# Designing a minibinder for an ASCH domain-containing protein

How does a small helical protein grip a surface made mostly of loops? This site on an ASCH domain-containing protein presents exposed backbone, several acidic side chains and a few aromatic and aliphatic groups. Covering polar atoms strips away their water, so a binder has to repay that cost while fitting an uneven surface.

Target sequence: MLEQVLLSLRNWFVAGKRTGRVRIEGGRLVPPAGLDLKEGQYIRITGSTFNDGLHSWPYNGLTDEEFVGTVWALAVPQAVVDLADEIAAWQAEHAEELDSPYASESFGGYSYTRVGSDGRPLTWRQQFKARLDPWRKL

Starting binder, 66 residues: SVETFLKAFKQFLENGPDNYNQQRNFGRAFLKFSEEEQEEFLSKLSPEDREVMFKLIKGYLKELRQ

Predicted complex (target, then binder):
């Protein structure tokens, strides 16, 4: 969820970057020269076919690749990370409700009702707009 | 190439295929292939691995509608 939030904000909280030849070996980014990466920070990769996007650093689950691109060191505020976690929890709850209509009696003593309406559910962007807007860049 | 994509996809599966941005990246990259390349790639997957790829494609298309 955090990556989707940063995309919506148009704000990655960039602290530094290195553009050039990037290598991922054994599922792990080889740190670019001159980019000071600290354990537990976020990074962004751009210009990759397989590894674009937000990652924690260090991370062992990347796809081995060599490409010309950019590694971005990010200073994401904890409040933004926490907000993204709250959005993810909200999204999971609403996904379950949409996928489990009440038409089935197989759910034991639990009952719930889906109002028969073709209304669109709120997106997380609409639901959290007031809390997201302070973090946006122009 | 199909062979490069197949190697990368197998590594993604071995790493545990639940990383959001990697799921998006593979769905996006698959859709950039021609129909011939897509068919060649899918033909080299087990039925189980093919189902994973279909979930990634479906997820990426769902995101594009937003």
């Amino acid at each position: 969820m955090l990556e989707q939030v940063l995309l919506s904000l148009r704000n990655w909280f960039v602290a530094g970057k290195r553009t050039g030849r990037v290598r991922i070996e054994g599922g792990r980014l080889v740190p670019p020269a001159g980019l000071d990466l600290k354990e537990g920070q976020y990074i962004r990769i751009t210009g990759s076919t397989f590894n674009d996007g937000l990652h924690s650093w260090p991370y062992n689950g990347l796809t081995d690749e060599e490409f010309v691109g950019t590694v971005w060191a990010l200073a994401v505020p904890q409040a933004v990370v926490d907000l993204a976690d709250e959005i993810a929890a909200w999204q999971a709850e609403h996904a379950e409700e949409l996928d489990s209509p009440y038409a089935s009696e197989s759910f034991g003593g639990y009952s719930y009702t889906r109002v028969g309406s073709d209304g669109r559910p709120l997106t997380w962007r609409q639901q959290f707009k007031a809390r997201l807007d302070p973090w946006r860049k122009l | 190439s199909v062979e490069t994509f197949l190697k990368a996809f197998k590594q993604f599966l071995e790493n545990g295929p639940d990383n959001y941005n990697q799921q998006r990246n593979f769905g996006r990259a698959f859709l950039k292939f021609s129909e011939e390349e897509q068919e060649e790639f899918l033909s080299k997957l087990s039925p189980e691995d093919r189902e994973v790829m279909f979930k990634l494609i479906k997820g990426y298309l769902k995101e594009l509608r937003q």

All structures here are computer predictions, and each outcome comes from assessing the modelled interface, not from measurement.

At the start, binder residues Phe5, Ala8, Asn25 and Phe26 surround target Phe50. The binder's Gln11, Asn15 and Asn19 hydrogen-bond along the target loop from Tyr59 to Asp64, while binder Arg24 and Arg28 form salt bridges with target Glu3 and Asp52, respectively. Every change is made in the binder, and each variant is compared with the current lead, initially this design.

## N21K

What happens when N21K puts a lysine on helix 2? Predicted affinity falls. Binder Asn21 hydrogen-bonds to target Glu3 and the Leu54 backbone, whereas lysine only grazes target Leu54 and Ser56. It seems to give up two bonds for little in return, and the change is dropped.

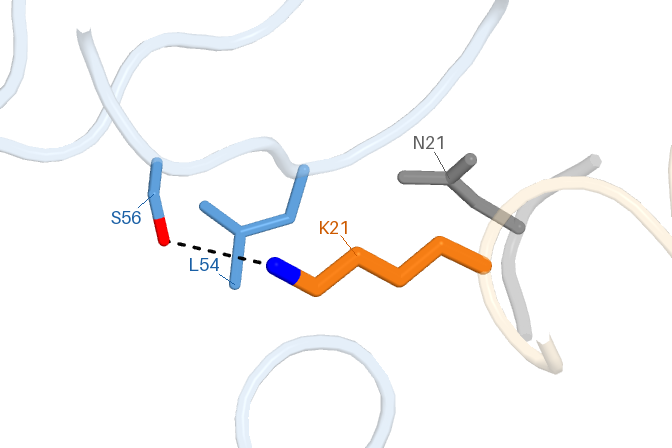
N21K near target Leu54 and Ser56, with the old binder overlaid on the new pose, the old side chain gray, the new one orange and target residues blue. Here and below, any dashes link polar atoms that lie close in one sampled model; the description keeps to bonds found in a majority of the models.

## R24L, N25W and F26W

How does helix 2 respond to R24L, N25W and F26W together? The variant is predicted to bind much more weakly, and it cannot be placed reliably on the target. It removes binder Arg24's salt bridge and Asn25's bonds to the backbone of target Phe50 and Asp52, while adding bulk beside Phe50. Lost bonds or crowding could be responsible.

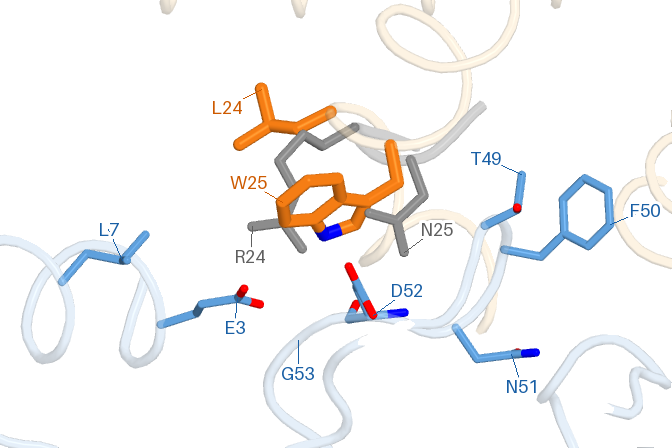
N25W and R24L overlaid on the earlier pose, near target Glu3, Leu7 and Thr49 through Gly53.

## N25Q

What does one extra methylene group do in N25Q? Predicted affinity falls steeply, and no dependable complex emerges. Glutamine keeps the amide but carries it farther out. Because binder Asn25 both nestles against and hydrogen-bonds to the target loop, its exact reach probably matters.

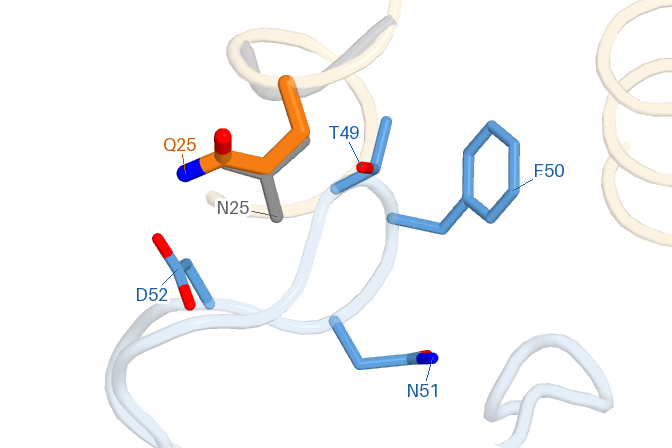
N25Q overlaid on the earlier pose, beside target Thr49, Phe50, Asn51 and Asp52.

## N21V

How does a small, branched hydrocarbon fare in N21V? This change is predicted to boost binding. Valine gives up both of asparagine's hydrogen bonds and rests against target Gly53 and His55. Surface hydrogen bonds compete with water, so snug packing may be worth more here. The variant becomes the current lead.

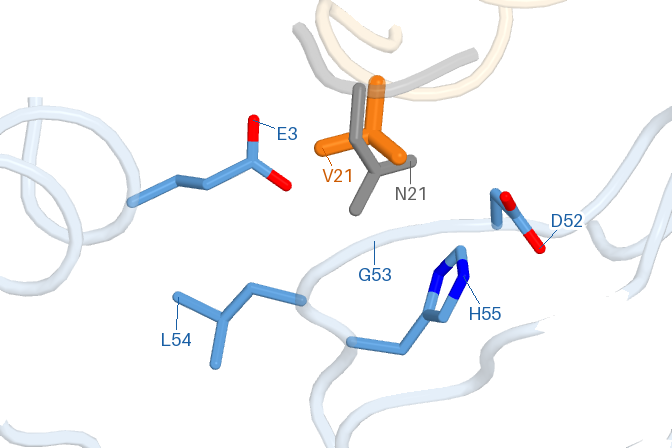
N21V beside target Glu3 and Asp52 through His55.

## N15T and R28G

What follows from pairing N15T in helix 1 with R28G in helix 2? Predicted affinity falls sharply. Binder Asn15 bonds to the backbone of target Gly61 and Leu62, but threonine only brushes Gly61. Glycine removes the salt bridge to target Asp52, and binder Gln11 loses a bond to the target's Leu62 backbone. Glycine may also loosen the helix, though the two changes cannot be judged separately.

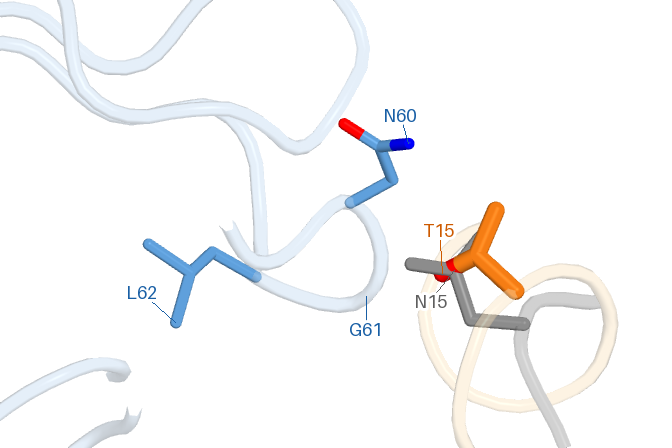
N15T beside target Asn60, Gly61 and Leu62.

## V21T

Does swapping a methyl for a hydroxyl in V21T matter? Predicted affinity is essentially unchanged. Threonine shares valine's shape, keeps its packing against target Gly53 and His55, and adds a hydrogen bond to target Glu3. That bond may only repay the cost of displacing water, and valine stays.

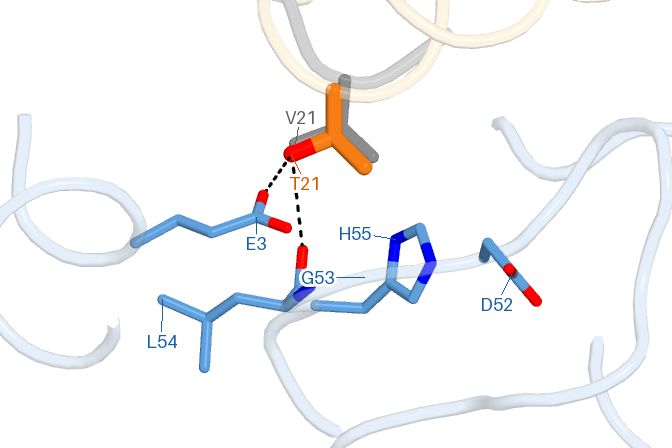
V21T with target Glu3, Gly53 and His55 among the surrounding residues.

## V21N, A29V and E48K

What if V21N restores asparagine alongside A29V and E48K? The combination is predicted to diminish binding greatly, leaving no trustworthy bound arrangement. In the current lead, binder Ala29 on helix 2 just reaches target Thr49, and binder Glu48 on helix 4 has no lasting contact. The starting design accommodates Asn21, so the other changes probably contribute.

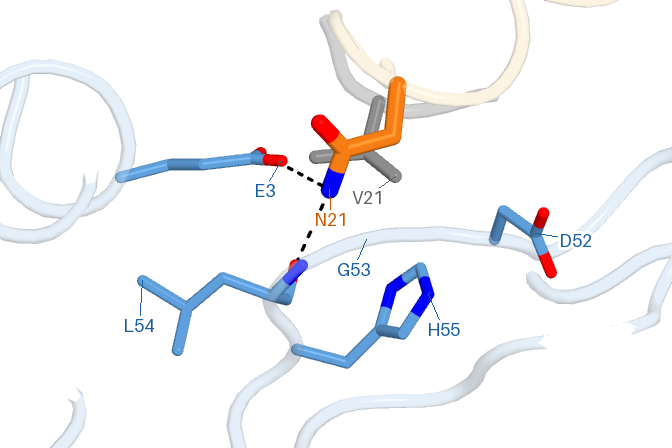
V21N near target Glu3 and Asp52 through His55.

## V21H

How does the same position take a ring, in V21H? The variant is predicted to bind far more weakly. Its placement is too uncertain to read contacts from, but a rigid imidazole may fit poorly where valine meets target Gly53 and His55.

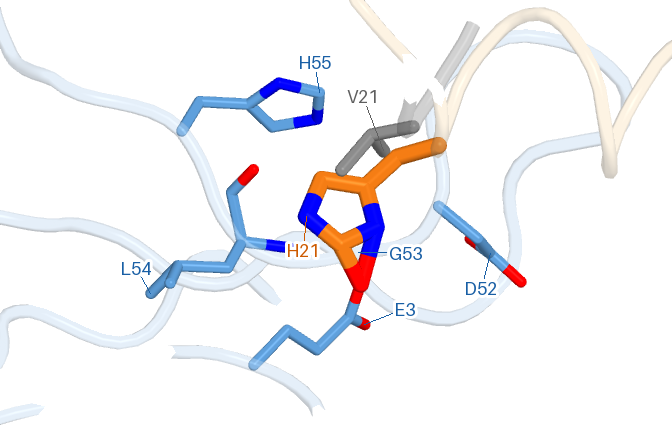
V21H beside target Glu3, Gly53, Leu54 and His55.

## Q22L

What comes of exchanging an amide for a hydrocarbon with Q22L on helix 2? Predicted affinity rises. In the current lead, binder Gln22 skims several target residues, whereas leucine settles against target Leu62. This nonpolar contact apparently outweighs two losses: binder Asn15's bond to the target Gly61 backbone and binder Arg28's salt bridge. Q22L is carried forward with N21V.

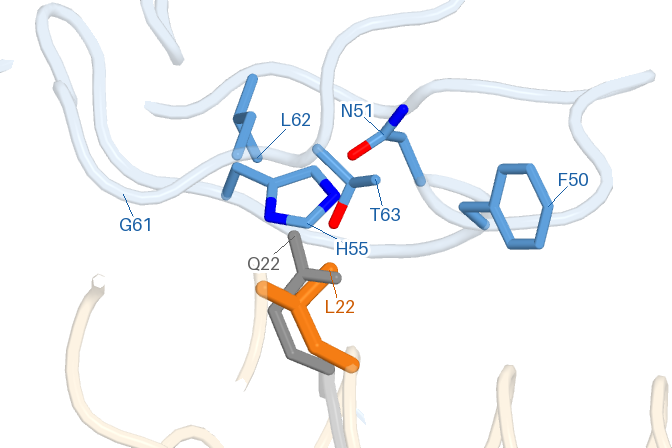
Q22L among target Phe50, Asn51, His55 and Gly61 through Thr63.

## Y20F and R24E

Where do Y20F and R24E, both on helix 2, take the design? Predicted affinity falls a long way. Binder Arg24 pairs with target Glu3, so glutamate replaces an attraction with neighboring negative charges. Binder Phe20 loses tyrosine's faint contacts, and binder Asn25 shifts a backbone bond from target Phe50 to Asn51. Repulsion is a plausible cause, although R24E is not tested alone.

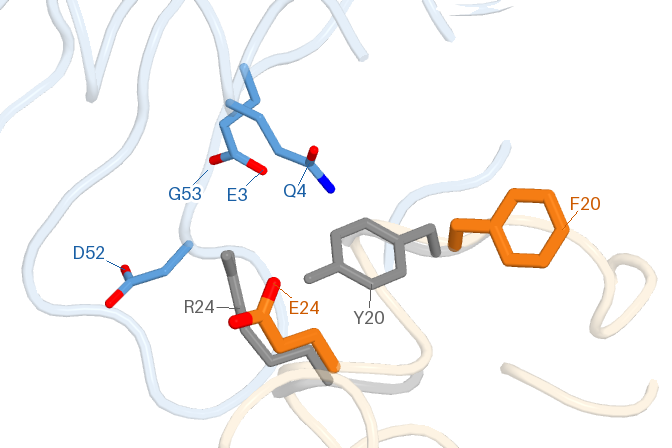
R24E and Y20F near target Glu3, Gln4, Asp52 and Gly53.

## K44L

What does K44L do on helix 3? Predicted affinity holds about level. Neither lysine nor leucine makes a consistent contact with the target, and the current lead keeps its lysine.

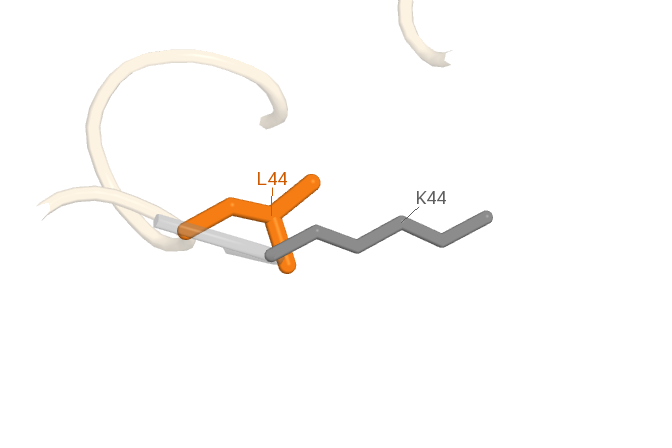
K44L, with no target residue close enough to draw.

## F54Y and L56A

And what do F54Y and L56A do on helix 4? Together they are predicted to boost binding, and both are kept. Neither position engages the target steadily before or after, so the contacts do not explain the gain. The one new feature, binder Glu63 lying near target Glu3, would ordinarily be unfavorable.

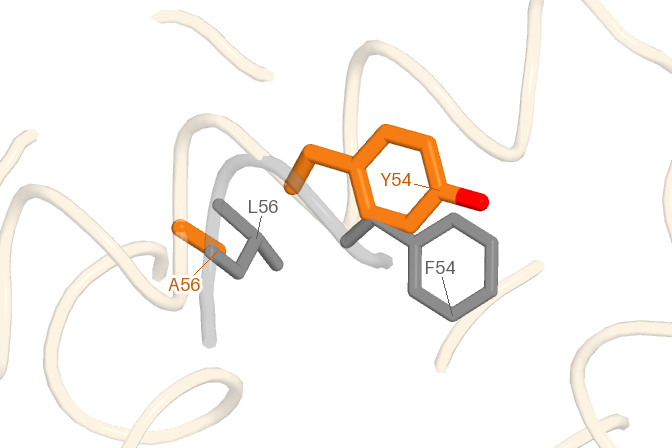
F54Y and L56A, with no target residue within drawing range.

## V21Q

How does the longer, flexible side chain of V21Q compare? Predicted affinity scarcely moves. Glutamine lies against target Leu54 and His55 instead of Gly53 and His55. Contact with target His55 is common to valine, threonine and glutamine, which may explain their similar results. Valine remains.

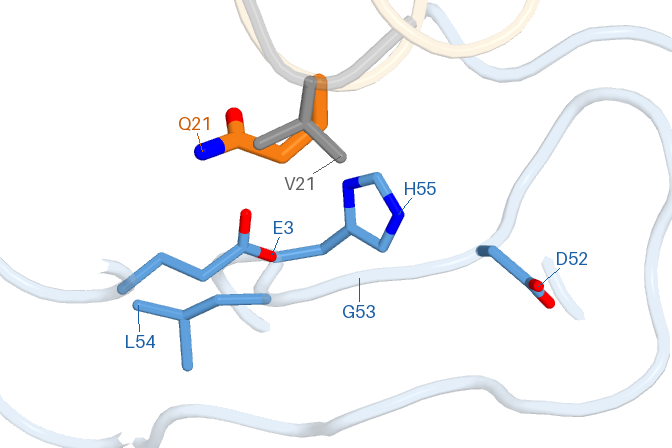
V21Q alongside target Glu3 and Asp52 through His55.

## V21H and Q66Y

What happens when V21H is joined by Q66Y at the binder's C-terminus? The pair is predicted to diminish binding severely. Histidine hydrogen-bonds to target Glu3 and the Leu54 backbone, and binder Tyr66 uses its backbone to bond to target Arg125. However, valine's packing against target Gly53 and His55 disappears, as does binder Gln11's bond to target Leu62. New hydrogen bonds need not add up to a better fit.

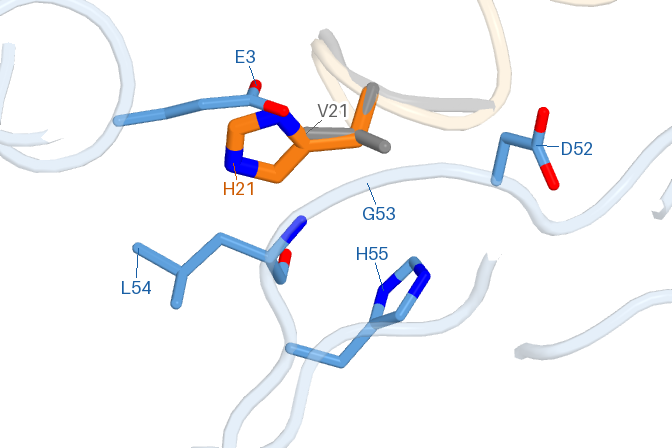
V21H with target Glu3, Leu54 and their neighbors.

## F5W, Q11S and F26Y

How do F5W and Q11S on helix 1 combine with F26Y on helix 2? This variant is predicted to bind much more weakly. Both aromatics still meet target Phe50, and binder Tyr26 and Tyr20 gain bonds to target Thr63 and Gln4, respectively. Serine, though, lacks glutamine's bonds to target Leu62 and Asp64, and binder Asn15 also loses its bond to Leu62. Damage to that network is a likely cause, but the larger rings may share the blame.

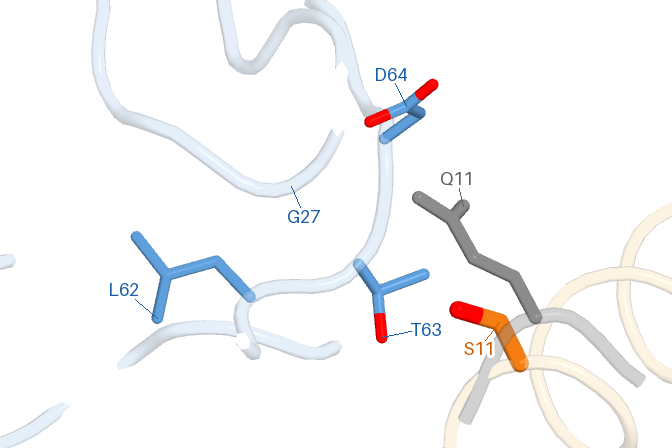
Q11S near target Gly27, Leu62, Thr63 and Asp64.

## E14G, D18T and E63W

What results from E14G in helix 1, D18T in the following loop and E63W in helix 4? The variant is predicted to bind more tightly and becomes the current lead. Tryptophan removes a negative charge near target Glu3 and lies across Glu3, Gln4 and Leu7 of the target helix. Binder Leu22 and Asn25 gain packing against target Asn51, although Asn25 loses its bond to the target Phe50 backbone. Binder positions 14 and 18 have no steady contact, which points toward the tryptophan without isolating its effect.

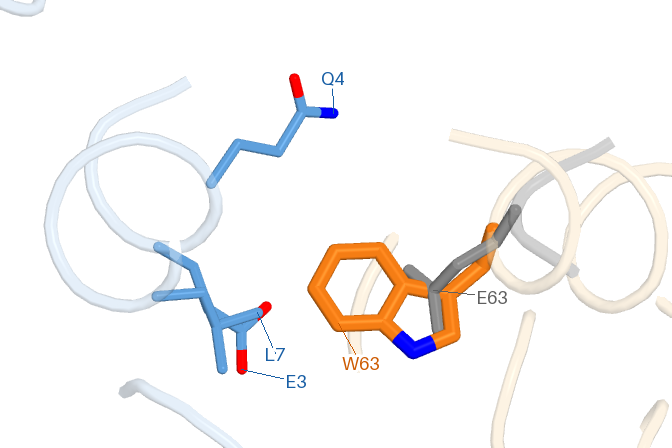
E63W beside target Glu3, Gln4 and Leu7.

## L22W

What does a larger hydrophobic group bring in L22W? Predicted affinity falls heavily. Leucine fits against target Asn51 and Leu62, while tryptophan finds no stable contact. Binder Gln11 and Asn19 each lose a hydrogen bond and binder Val21 slips off target Gly53, although binder Arg24 and Asn25 each regain a bond. The ring is probably too large for this space.

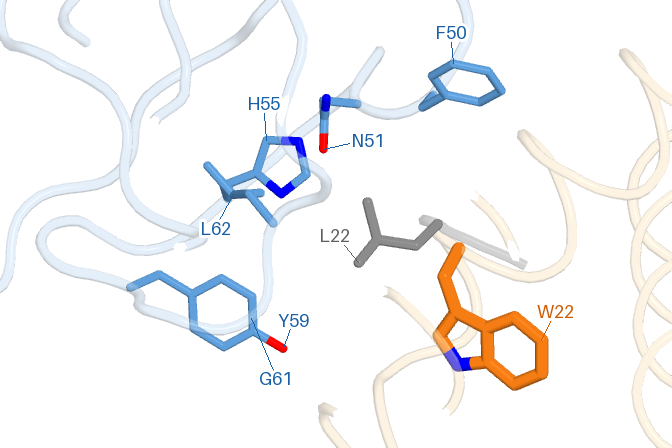
L22W among target Phe50, Asn51, His55, Tyr59, Gly61 and Leu62.

## A8Y, R24K and N25K

How does the binder fare with A8Y, R24K and N25K? It is predicted to bind far more weakly, with no credible bound position. Tyrosine adds bulk where binder Ala8 meets target Phe50. Binder Lys24 keeps arginine's charge but changes its geometry, and binder Lys25 removes the amide that bonds to the target Asp52 backbone. Any of these could contribute.

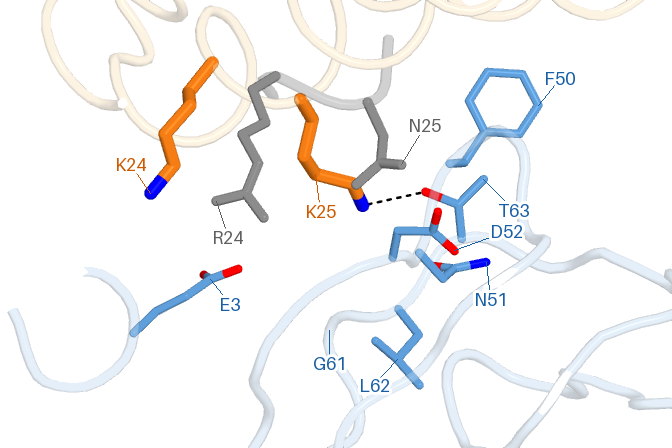
N25K and R24K overlaid on the earlier pose, near target Glu3, Phe50, Asn51 and Asp52.

## What this target wants from a binder

The best design carries E14G, D18T, N21V, Q22L, F54Y, L56A and E63W. It is predicted to bind far more tightly than the start, with a confidently modelled interface.

Final sequence: SVETFLKAFKQFLGNGPTNYVLQRNFGRAFLKFSEEEQEEFLSKLSPEDREVMYKAIKGYLKWLRQ

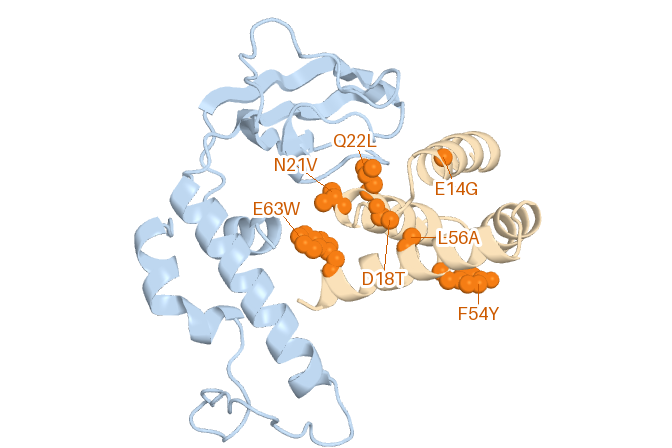
The final complex, with the target pale blue, the binder pale orange and side chains that differ from the start as orange spheres.

The predictions favor enclosing target Phe50 with the binder's aromatic Phe5 and Phe26, small Ala8 and short, polar Asn25. Every variant that replaces Asn25 fares much worse, even when glutamine is the sole change. They also favor keeping the amides of binder Gln11, Asn15 and Asn19 along the target loop from Tyr59 to Asp64, and binder Arg24 and Arg28 opposite target Glu3 and Asp52, though this rests on modelled contacts and combined changes.

At binder position 21, the predictions prefer a side chain that packs against target His55, with valine, threonine and glutamine about equal. Leucine suits binder position 22, and binder Trp63 extends the interface onto the target's N-terminal helix as part of a favorable combination. The predictions argue against histidine or lysine at binder position 21, tryptophan at 22, longer side chains at 25 and, less certainly, negative charge at 24 facing target Glu3.